Student: What surface does the binder cover on this 4Fe-4S ferredoxin?

Target: MKKVFVNEQVCMGCHLCEVYCLLKHAKTKDLVKAYKKESPRALSRIRVDESGIVSLSVRCEHCADEPCVRACLTGALTRDPATSLVTVDEERCIGCGTCSLVCPLGVPKLDKSLKKMVKCDLCQDEEIPVCVANCPNEALVYMEEEADVSGVARDARR

Starting binder: NELLDVFRLIARDMFKEKGINVSDEDLDDYAELQYKFYRLQAYRKPGKYDEEDYDEEELEELLQQFHEMQNRKRSMKRLYLRILKRQ

The two are predicted to dock like this:
Amino acid sequence: MKKVFVNEQVCMGCHLCEVYCLLKHAKTKDLVKAYKKESPRALSRIRVDESGIVSLSVRCEHCADEPCVRACLTGALTRDPATSLVTVDEERCIGCGTCSLVCPLGVPKLDKSLKKMVKCDLCQDEEIPVCVANCPNEALVYMEEEADVSGVARDARR
Amino acid sequence: NELLDVFRLIARDMFKEKGINVSDEDLDDYAELQYKFYRLQAYRKPGKYDEEDYDEEELEELLQQFHEMQNRKRSMKRLYLRILKRQ
């Protein structure tokens, strides 16, 4: 499964990955309209965390151990067998926020207008996630996770 | 510049969400850096470039900023640290 990785040595903390992610989920492709005119404003599903000079872009990692799936009371969070992505079924989701509480990264967000949780889906309708494609310093990489060595150790869920 | 004004709003909301106080001067500086990087990305993307959206003088300025991209990494981090120190 391909995932987004961050090179912390290259990330400059500009937060543009958040801007492009917001724009991807907006009703328009014009940032001025998306940020100033849309109500409610679209949510970025990626965030940049800083600690001193170190910055990291954080989004859903579609974890093998699936804490959000196991905690979800309605079954709205499931792993899609075709893509291996953890997805949110809007019809089942009640917006309780439990998935965000149990997520090690805290990345699912409540969309207050939908009253549903939203999270990163790796931009399935794009060839490359928009955060990766638009990183000005190329700190974000979209690639296969190394499975032969670390996958055996980390993929215990299978 | 309507797009730069949007980046001022974006930066303000970002610092507010993080609970970081920021002066108007530092906010403007941060937003301007974000804006410049955003414009450079728009120039580089296939199919996003539209000659009608950019005049030639703006493009020349953006290309000059591109040559300084690695040095600007330090500028963005230096500004963020300055903002944190002013808490």
């Amino acid at each position: 499964m391909k995932k987004v990785f961050v090179n912390e040595q290259v990330c400059m903390g500009c937060h543009l990955c958040e801007v492009y992610c917001l724009l991807k989920h907006a009703k328009t492709k014009d940032l001025v309209k998306a940020y100033k005119k849309e109500s409610p404003r679209a949510l970025s599903r990626i965030r940049v965390d800083e600690s001193g000079i170190v910055s990291l872009s954080v989004r859903c990692e579609h974890c093998a151990d699936e804490p959000c799936v196991r905690a979800c009371l309605t079954g709205a969070l499931t792993r899609d067998p075709a893509t291996s992505l953890v997805t949110v079924d809007e019809e089942r989701c009640i917006g309780c926020g439990t998935c965000s509480l149990v997520c090690p990264l805290g990345v699912p967000k409540l969309d207050k207008s939908l009253k549903k949780m939203v999270k990163c889906d790796l931009c399935q309708d794009e060839e490359i996630p928009v955060c990766v494609a638009n990183c000005p310093n190329e700190a974000l990489v979209y690639m296969e996770e190394e499975a032969d060595v670390s996958g055996v150790a980390r993929d215990a869920r299978r | 510049n309507e797009l730069l004004d949007v980046f001022r709003l974006i930066a303000r909301d970002m610092f507010k969400e993080k609970g970081i106080n920021v002066s108007d001067e530092d906010l403007d500086d941060y937003a301007e850096l974000q804006y410049k990087f955003y414009r450079l990305q728009a120039y580089r993307k296939p199919g996003k470039y539209d000659e009608e959206d950019y005049d030639e003088e703006e493009l020349e300025e953006l290309l000059q900023q591109f040559h300084e991209m690695q040095n600007r990494k330090r500028s963005m981090k230096r500004l963020y640290l300055r903002i944190l120190k002013r808490q």

Tutor: A largely hydrophobic helical face, including target Leu16, Tyr20, Leu31 and Tyr35, plus neighbouring loops and strands around Met12, Ile53 and Pro136. Nothing here is measured: structures and binding effects are all computed.

Student: Does E2D+D13E+Y38K reduce binding?

Tutor: Yes, the prediction is far worse, and no reliable pose emerges. Binder Glu2 originally touches target Val32, Asp13 bonds to target Tyr35 and Arg41, and Tyr38 rests against target Tyr20 and Leu31. Lysine's charge may suit that greasy patch poorly, but the new contacts are unknown.

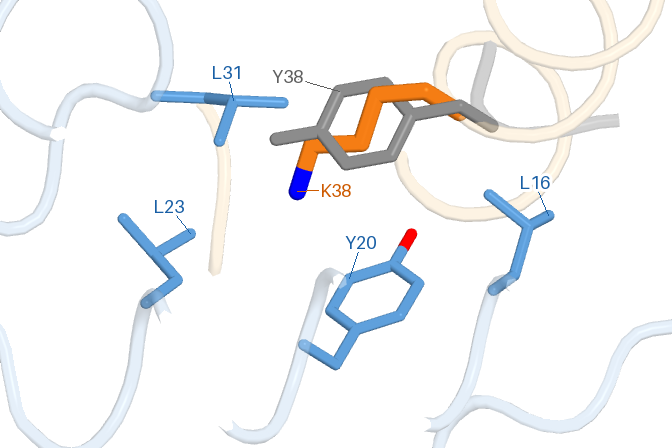
Y38K laid onto the earlier pose near target Tyr20 and Leu31, with the old side chain gray, the new orange and target residues blue. Dashes in these pictures mark polar contacts in a single prediction; the text goes by what most predictions agree on, which may be fewer bonds.

Student: Would Y38Q+M76Y disrupt binding?

Tutor: Yes, predicted binding weakens. Binder Gln38 keeps target Tyr20 but loses Leu31, while Tyr76 touches target Cys14 as methionine does. A smaller, polar side chain at 38 probably covers the patch less well.

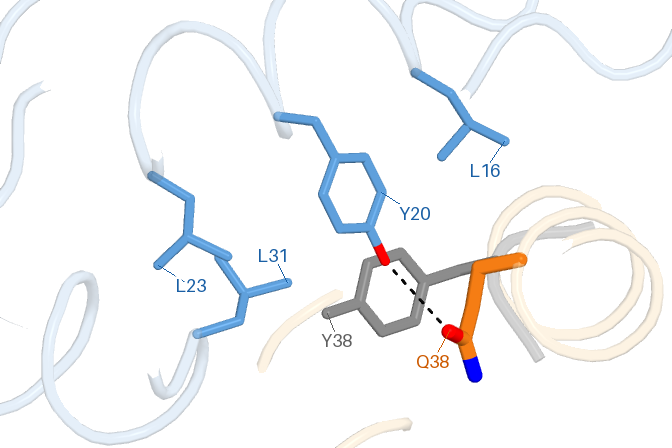
Y38Q beside target Leu16, Tyr20, Leu23 and Leu31.

Student: If Q34E+F37T+D50S were the only difference from the running best, would binding remain the same?

Tutor: Yes, about the same in the model, so the starting design stays. Binder Glu34 loses glutamine's hydrogen bond to the target Cys14 backbone. Thr37 keeps phenylalanine's contacts with target Met12 and Pro136 and adds Leu16, perhaps compensating. Position 50 stays off the interface.

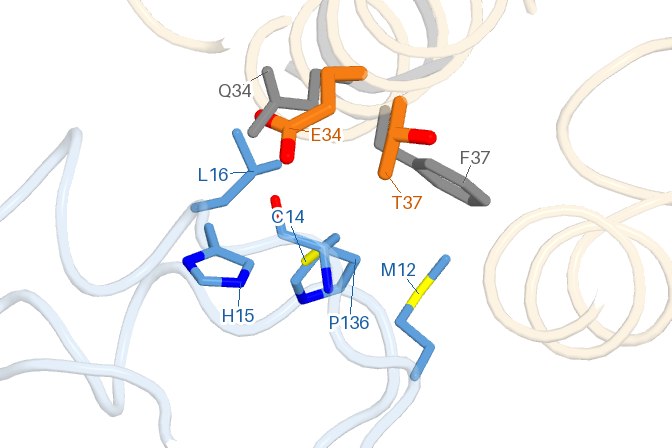
F37T and Q34E near target Met12, Cys14, Leu16 and Pro136.

Student: Any binding benefit from L9I+M69L+M76Q+L81I?

Tutor: None; it is a predicted liability. Binder Ile9 only grazes target Lys36, where leucine rests on both Tyr35 and Lys36. In the binder's fourth helix, positions 69, 76 and 81 let go of target Pro136, Cys14 and Ile53, respectively. The pose also shifts, so blame is hard to assign.

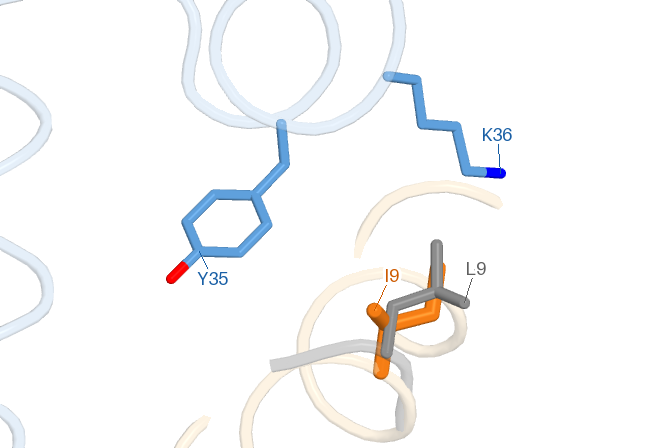
L9I beside target Tyr35 and Lys36.

Student: Does V6L+Y38I+K45S reduce binding?

Tutor: Yes, sharply, by prediction. Binder Leu6 adds target Leu31 to valine's contacts, but Ile38 trades target Tyr20 and Leu31 for Leu16, and Ser45 loses lysine's hydrogen bond to target Asn134. Hydrophobicity alone may be insufficient at 38.

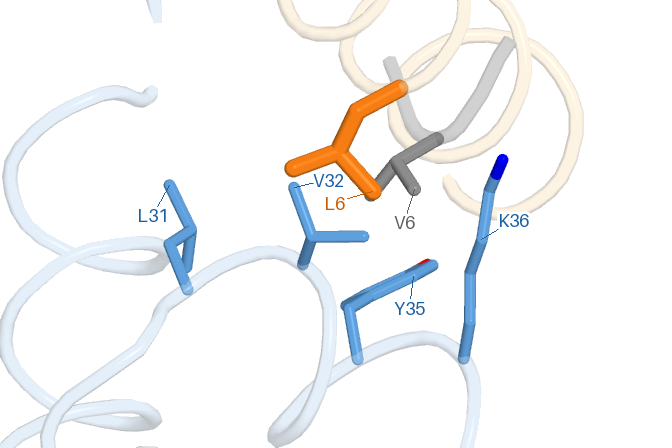
V6L among target Leu31, Val32, Tyr35 and Lys36.

Student: Would L9E+Q65E disrupt binding?

Tutor: No, it enhances predicted binding and becomes the running best. Binder Glu9, in the first helix, gives up target Lys36 but keeps Tyr35 and forms a salt bridge with Arg41. Position 65 has no steady contact either way, so that charge pairing is the likelier cause.

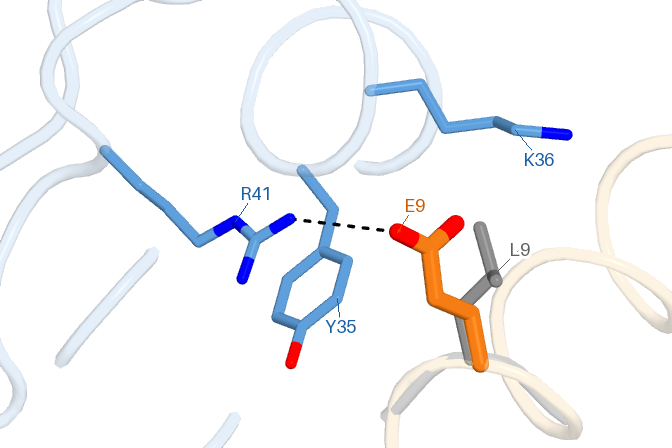
L9E near target Tyr35, Lys36 and Arg41.

Student: With Y54F+M69P+K85R as the only difference, would binding remain the same?

Tutor: No, it is expected to increase, and these substitutions carry forward. Binder Met69 only brushes target Met12 in the preceding design, whereas Pro69 accepts a backbone hydrogen bond from target Asn137. Binder Arg72 also bonds to Asn137, and Tyr49 meets target Tyr20. Proline may reshape the helix locally; positions 54 and 85 make no lasting contact.

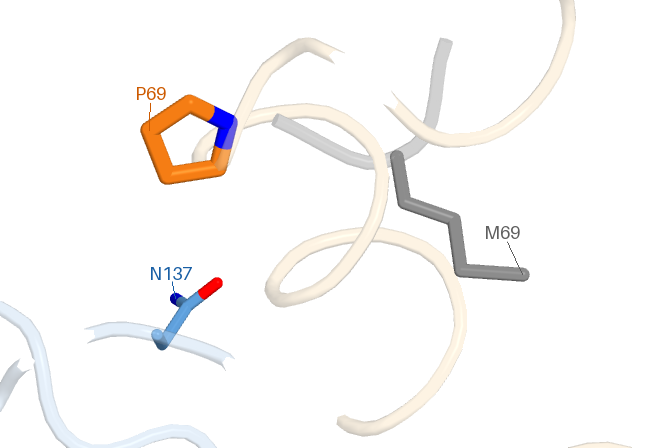
M69P near target Asn137, with the old binder laid onto the new pose.

Student: Any benefit from Y38F+K48P+R74E+L79I?

Tutor: Yes, a predicted benefit, making this the running best. Binder Phe38 keeps target Tyr20 and Leu31 and adds Leu16; a ring without the hydroxyl plausibly suits these nonpolar neighbours. Pro48 exchanges lysine's salt bridge with target Glu126 for packing against Lys29, and neighbouring binder Tyr49 gains target Lys24 and Val130. Positions 74 and 79 stay clear of the target. Credit belongs to the set.

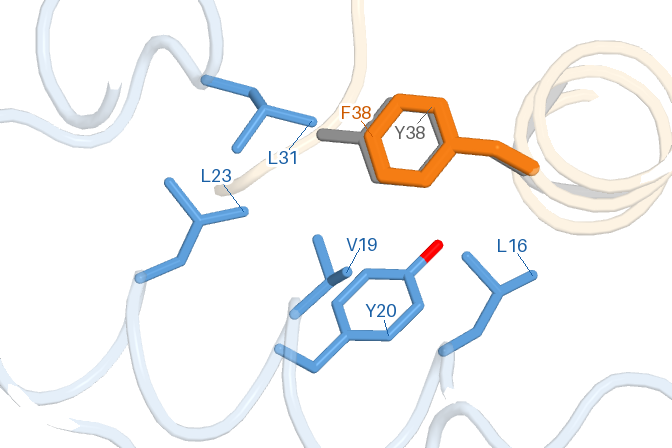
Y38F among target Leu16, Val19, Tyr20, Leu23 and Leu31.

Student: Does R44L+P69L reduce binding?

Tutor: Yes, the computed drop is large. Binder Arg44 loses its hydrogen bond to the target Pro136 backbone, and position 69 its bond to target Asn137. Neither leucine finds a steady contact, suggesting this loop needs polar bonds more than added grease.

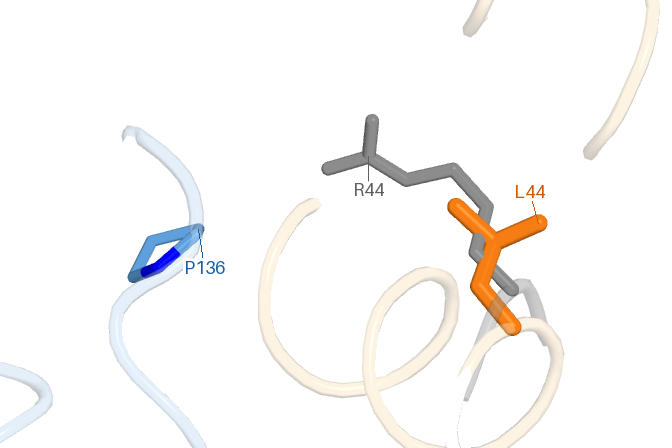
R44L near target Pro136.

Student: Would R72Q+M76K disrupt binding?

Tutor: Yes, severely in the model. Binder Arg72 bonds to target Asn137 and the Pro136 backbone, while the shorter glutamine hardly reaches Asn137. Lys76 only skims target Met12 and Cys14, where uncharged methionine packs. The bonds from binder Arg44 and Pro69 vanish too, hinting that these contacts support one another.

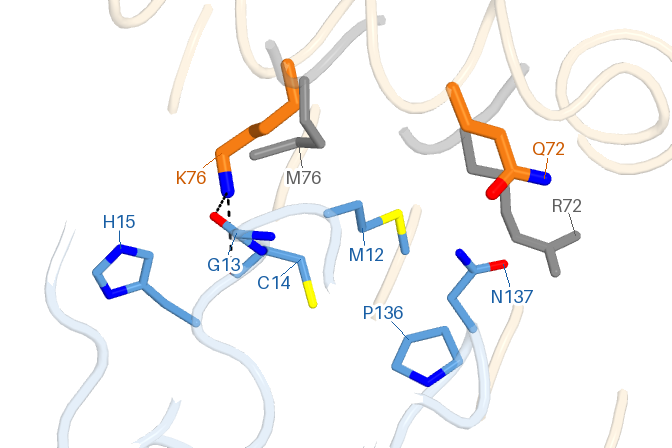
M76K and R72Q near target Met12, Cys14, Pro136 and Asn137.

Student: If only E2L+F7K differed, would binding remain the same?

Tutor: No, it is predicted to fall steeply. Binder Leu2 touches target Val32 just as glutamate does. Lys7 keeps target Leu31 and hydrogen-bonds to Tyr20, but loses phenylalanine's contact with Leu16. That bond probably cannot repay placing a charge among hydrophobic residues.

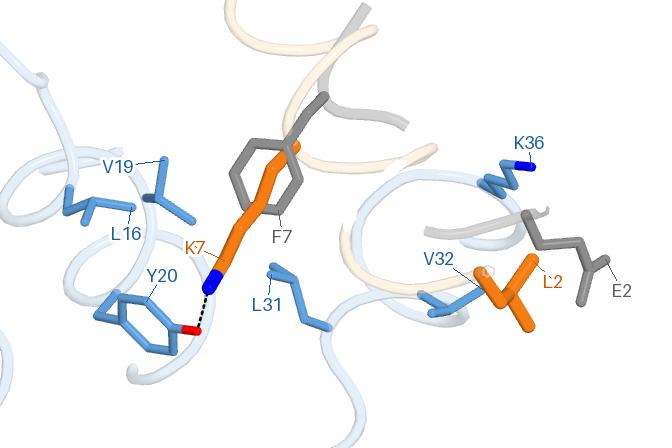
F7K and E2L near target Leu16, Tyr20, Leu31 and Val32.

Student: Any binding benefit from F38W+L81M?

Tutor: No predicted benefit, no harm, and the running best stands. Binder Trp38 keeps phenylalanine's partners and adds target Val19 and Leu23, while Met81 preserves packing on target Ile53. Binder Tyr49 loses target Val130. A larger ring apparently fits, but extra contacts need not improve a design.

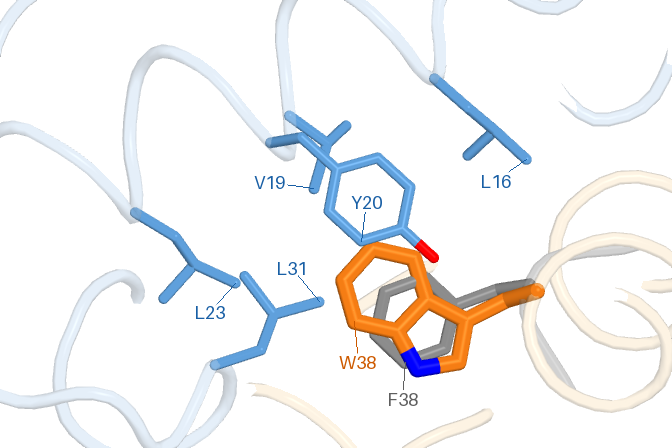
F38W among target Leu16, Val19, Tyr20, Leu23 and Leu31.

Student: Does L3E+Q34M+F38M+K45T reduce binding?

Tutor: Yes, modelled binding declines. Binder Glu3 loses leucine's packing on target Leu31 and only brushes Val32. Met34 drops the bond to target Cys14, and Met38 retains only target Leu16. Position 45 remains marginal. Thinner coverage of the hydrophobic face is a plausible cause.

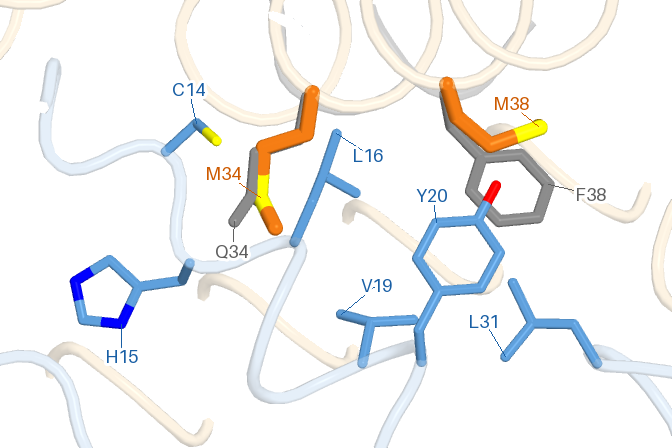
F38M and Q34M near target Cys14, Leu16, Tyr20 and Leu31.

Student: Would E9Q+Q34F+Y80L disrupt binding?

Tutor: Yes, the prediction worsens. Neutral binder Gln9 keeps target Tyr35 but loses the Arg41 salt bridge. Phe34 swaps the bond to target Cys14 for packing on His15, Leu16 and Val19, and Leu80 scarcely reaches target Glu50, where tyrosine rests. Any of these could contribute.

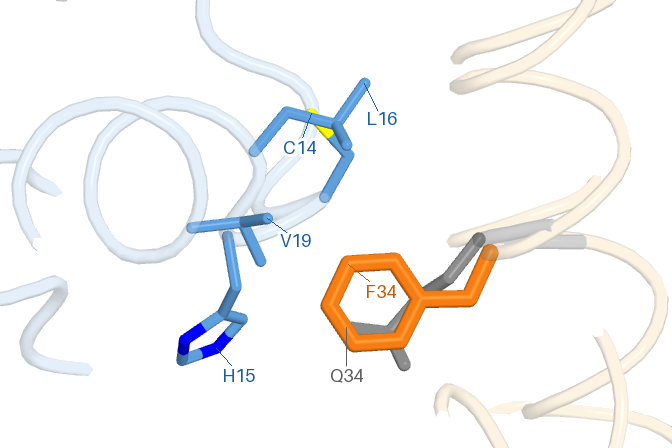
Q34F near target Cys14, His15, Leu16 and Val19.

Student: With only Q34Y+Y49D+K77W changed, would binding remain the same?

Tutor: No, a large decrease is predicted. Binder Tyr34 keeps the bond to target Cys14 and gains another to the His15 backbone, plus packing. However, Asp49 abandons tyrosine's broad footprint on target Tyr20, Leu23, Lys24, Lys29 and Val130. Trp77 still touches target Ile53 but loses Met12 and lysine's hydrogen bonds to Ile53 and Ser55. Those losses seem to outweigh the gains.

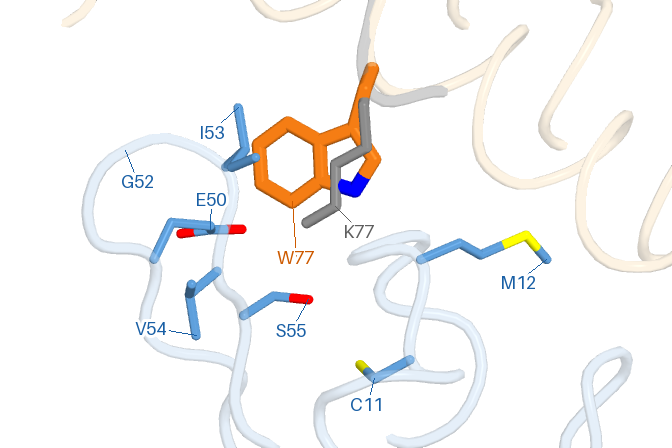
K77W near target Met12, Ile53 and Ser55.

Student: Which design is best overall?

Tutor: The one accumulating L9E+Q65E, Y54F+M69P+K85R and Y38F+K48P+R74E+L79I. It is predicted to bind far better than the start, with a confidently modelled interface.

Final binder: NELLDVFREIARDMFKEKGINVSDEDLDDYAELQYKFFRLQAYRKPGPYDEEDFDEEELEELLQEFHEPQNRKESMKRIYLRILRRQ

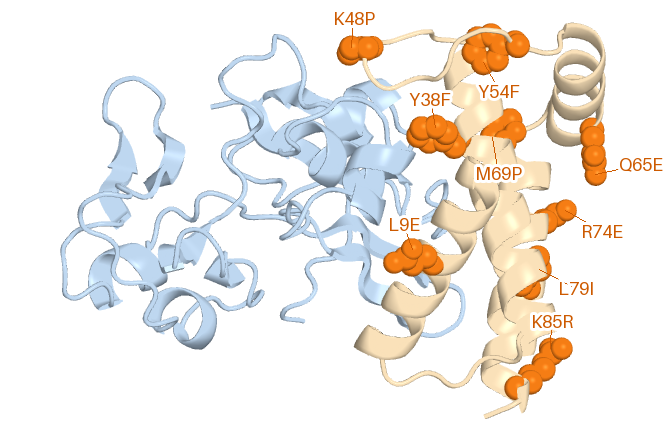
The final complex, with target pale blue, binder pale orange and side chains differing from the start as orange spheres.

Student: What does this target want from a binder?

Tutor: Substitutions come in groups, so individual preferences are inferences. The predictions favor hydrophobic binder residues at 3, 6, 7 and 10 against the target's helical face, and aromatic rings at 38 and 49, with phenylalanine or tryptophan serving at 38. Around that core, they favor acidic binder residues at 9 and 13 facing target Arg41; Arg44, Pro69 and Arg72 along target Pro136 and Asn137; Met76 against target Met12 and Cys14; and Lys77 bonding to target Ile53 and Ser55. They argue against charges at binder positions 3, 7, 49 and 76, non-aromatic residues at 38, and trading the polar anchors for hydrophobic bulk.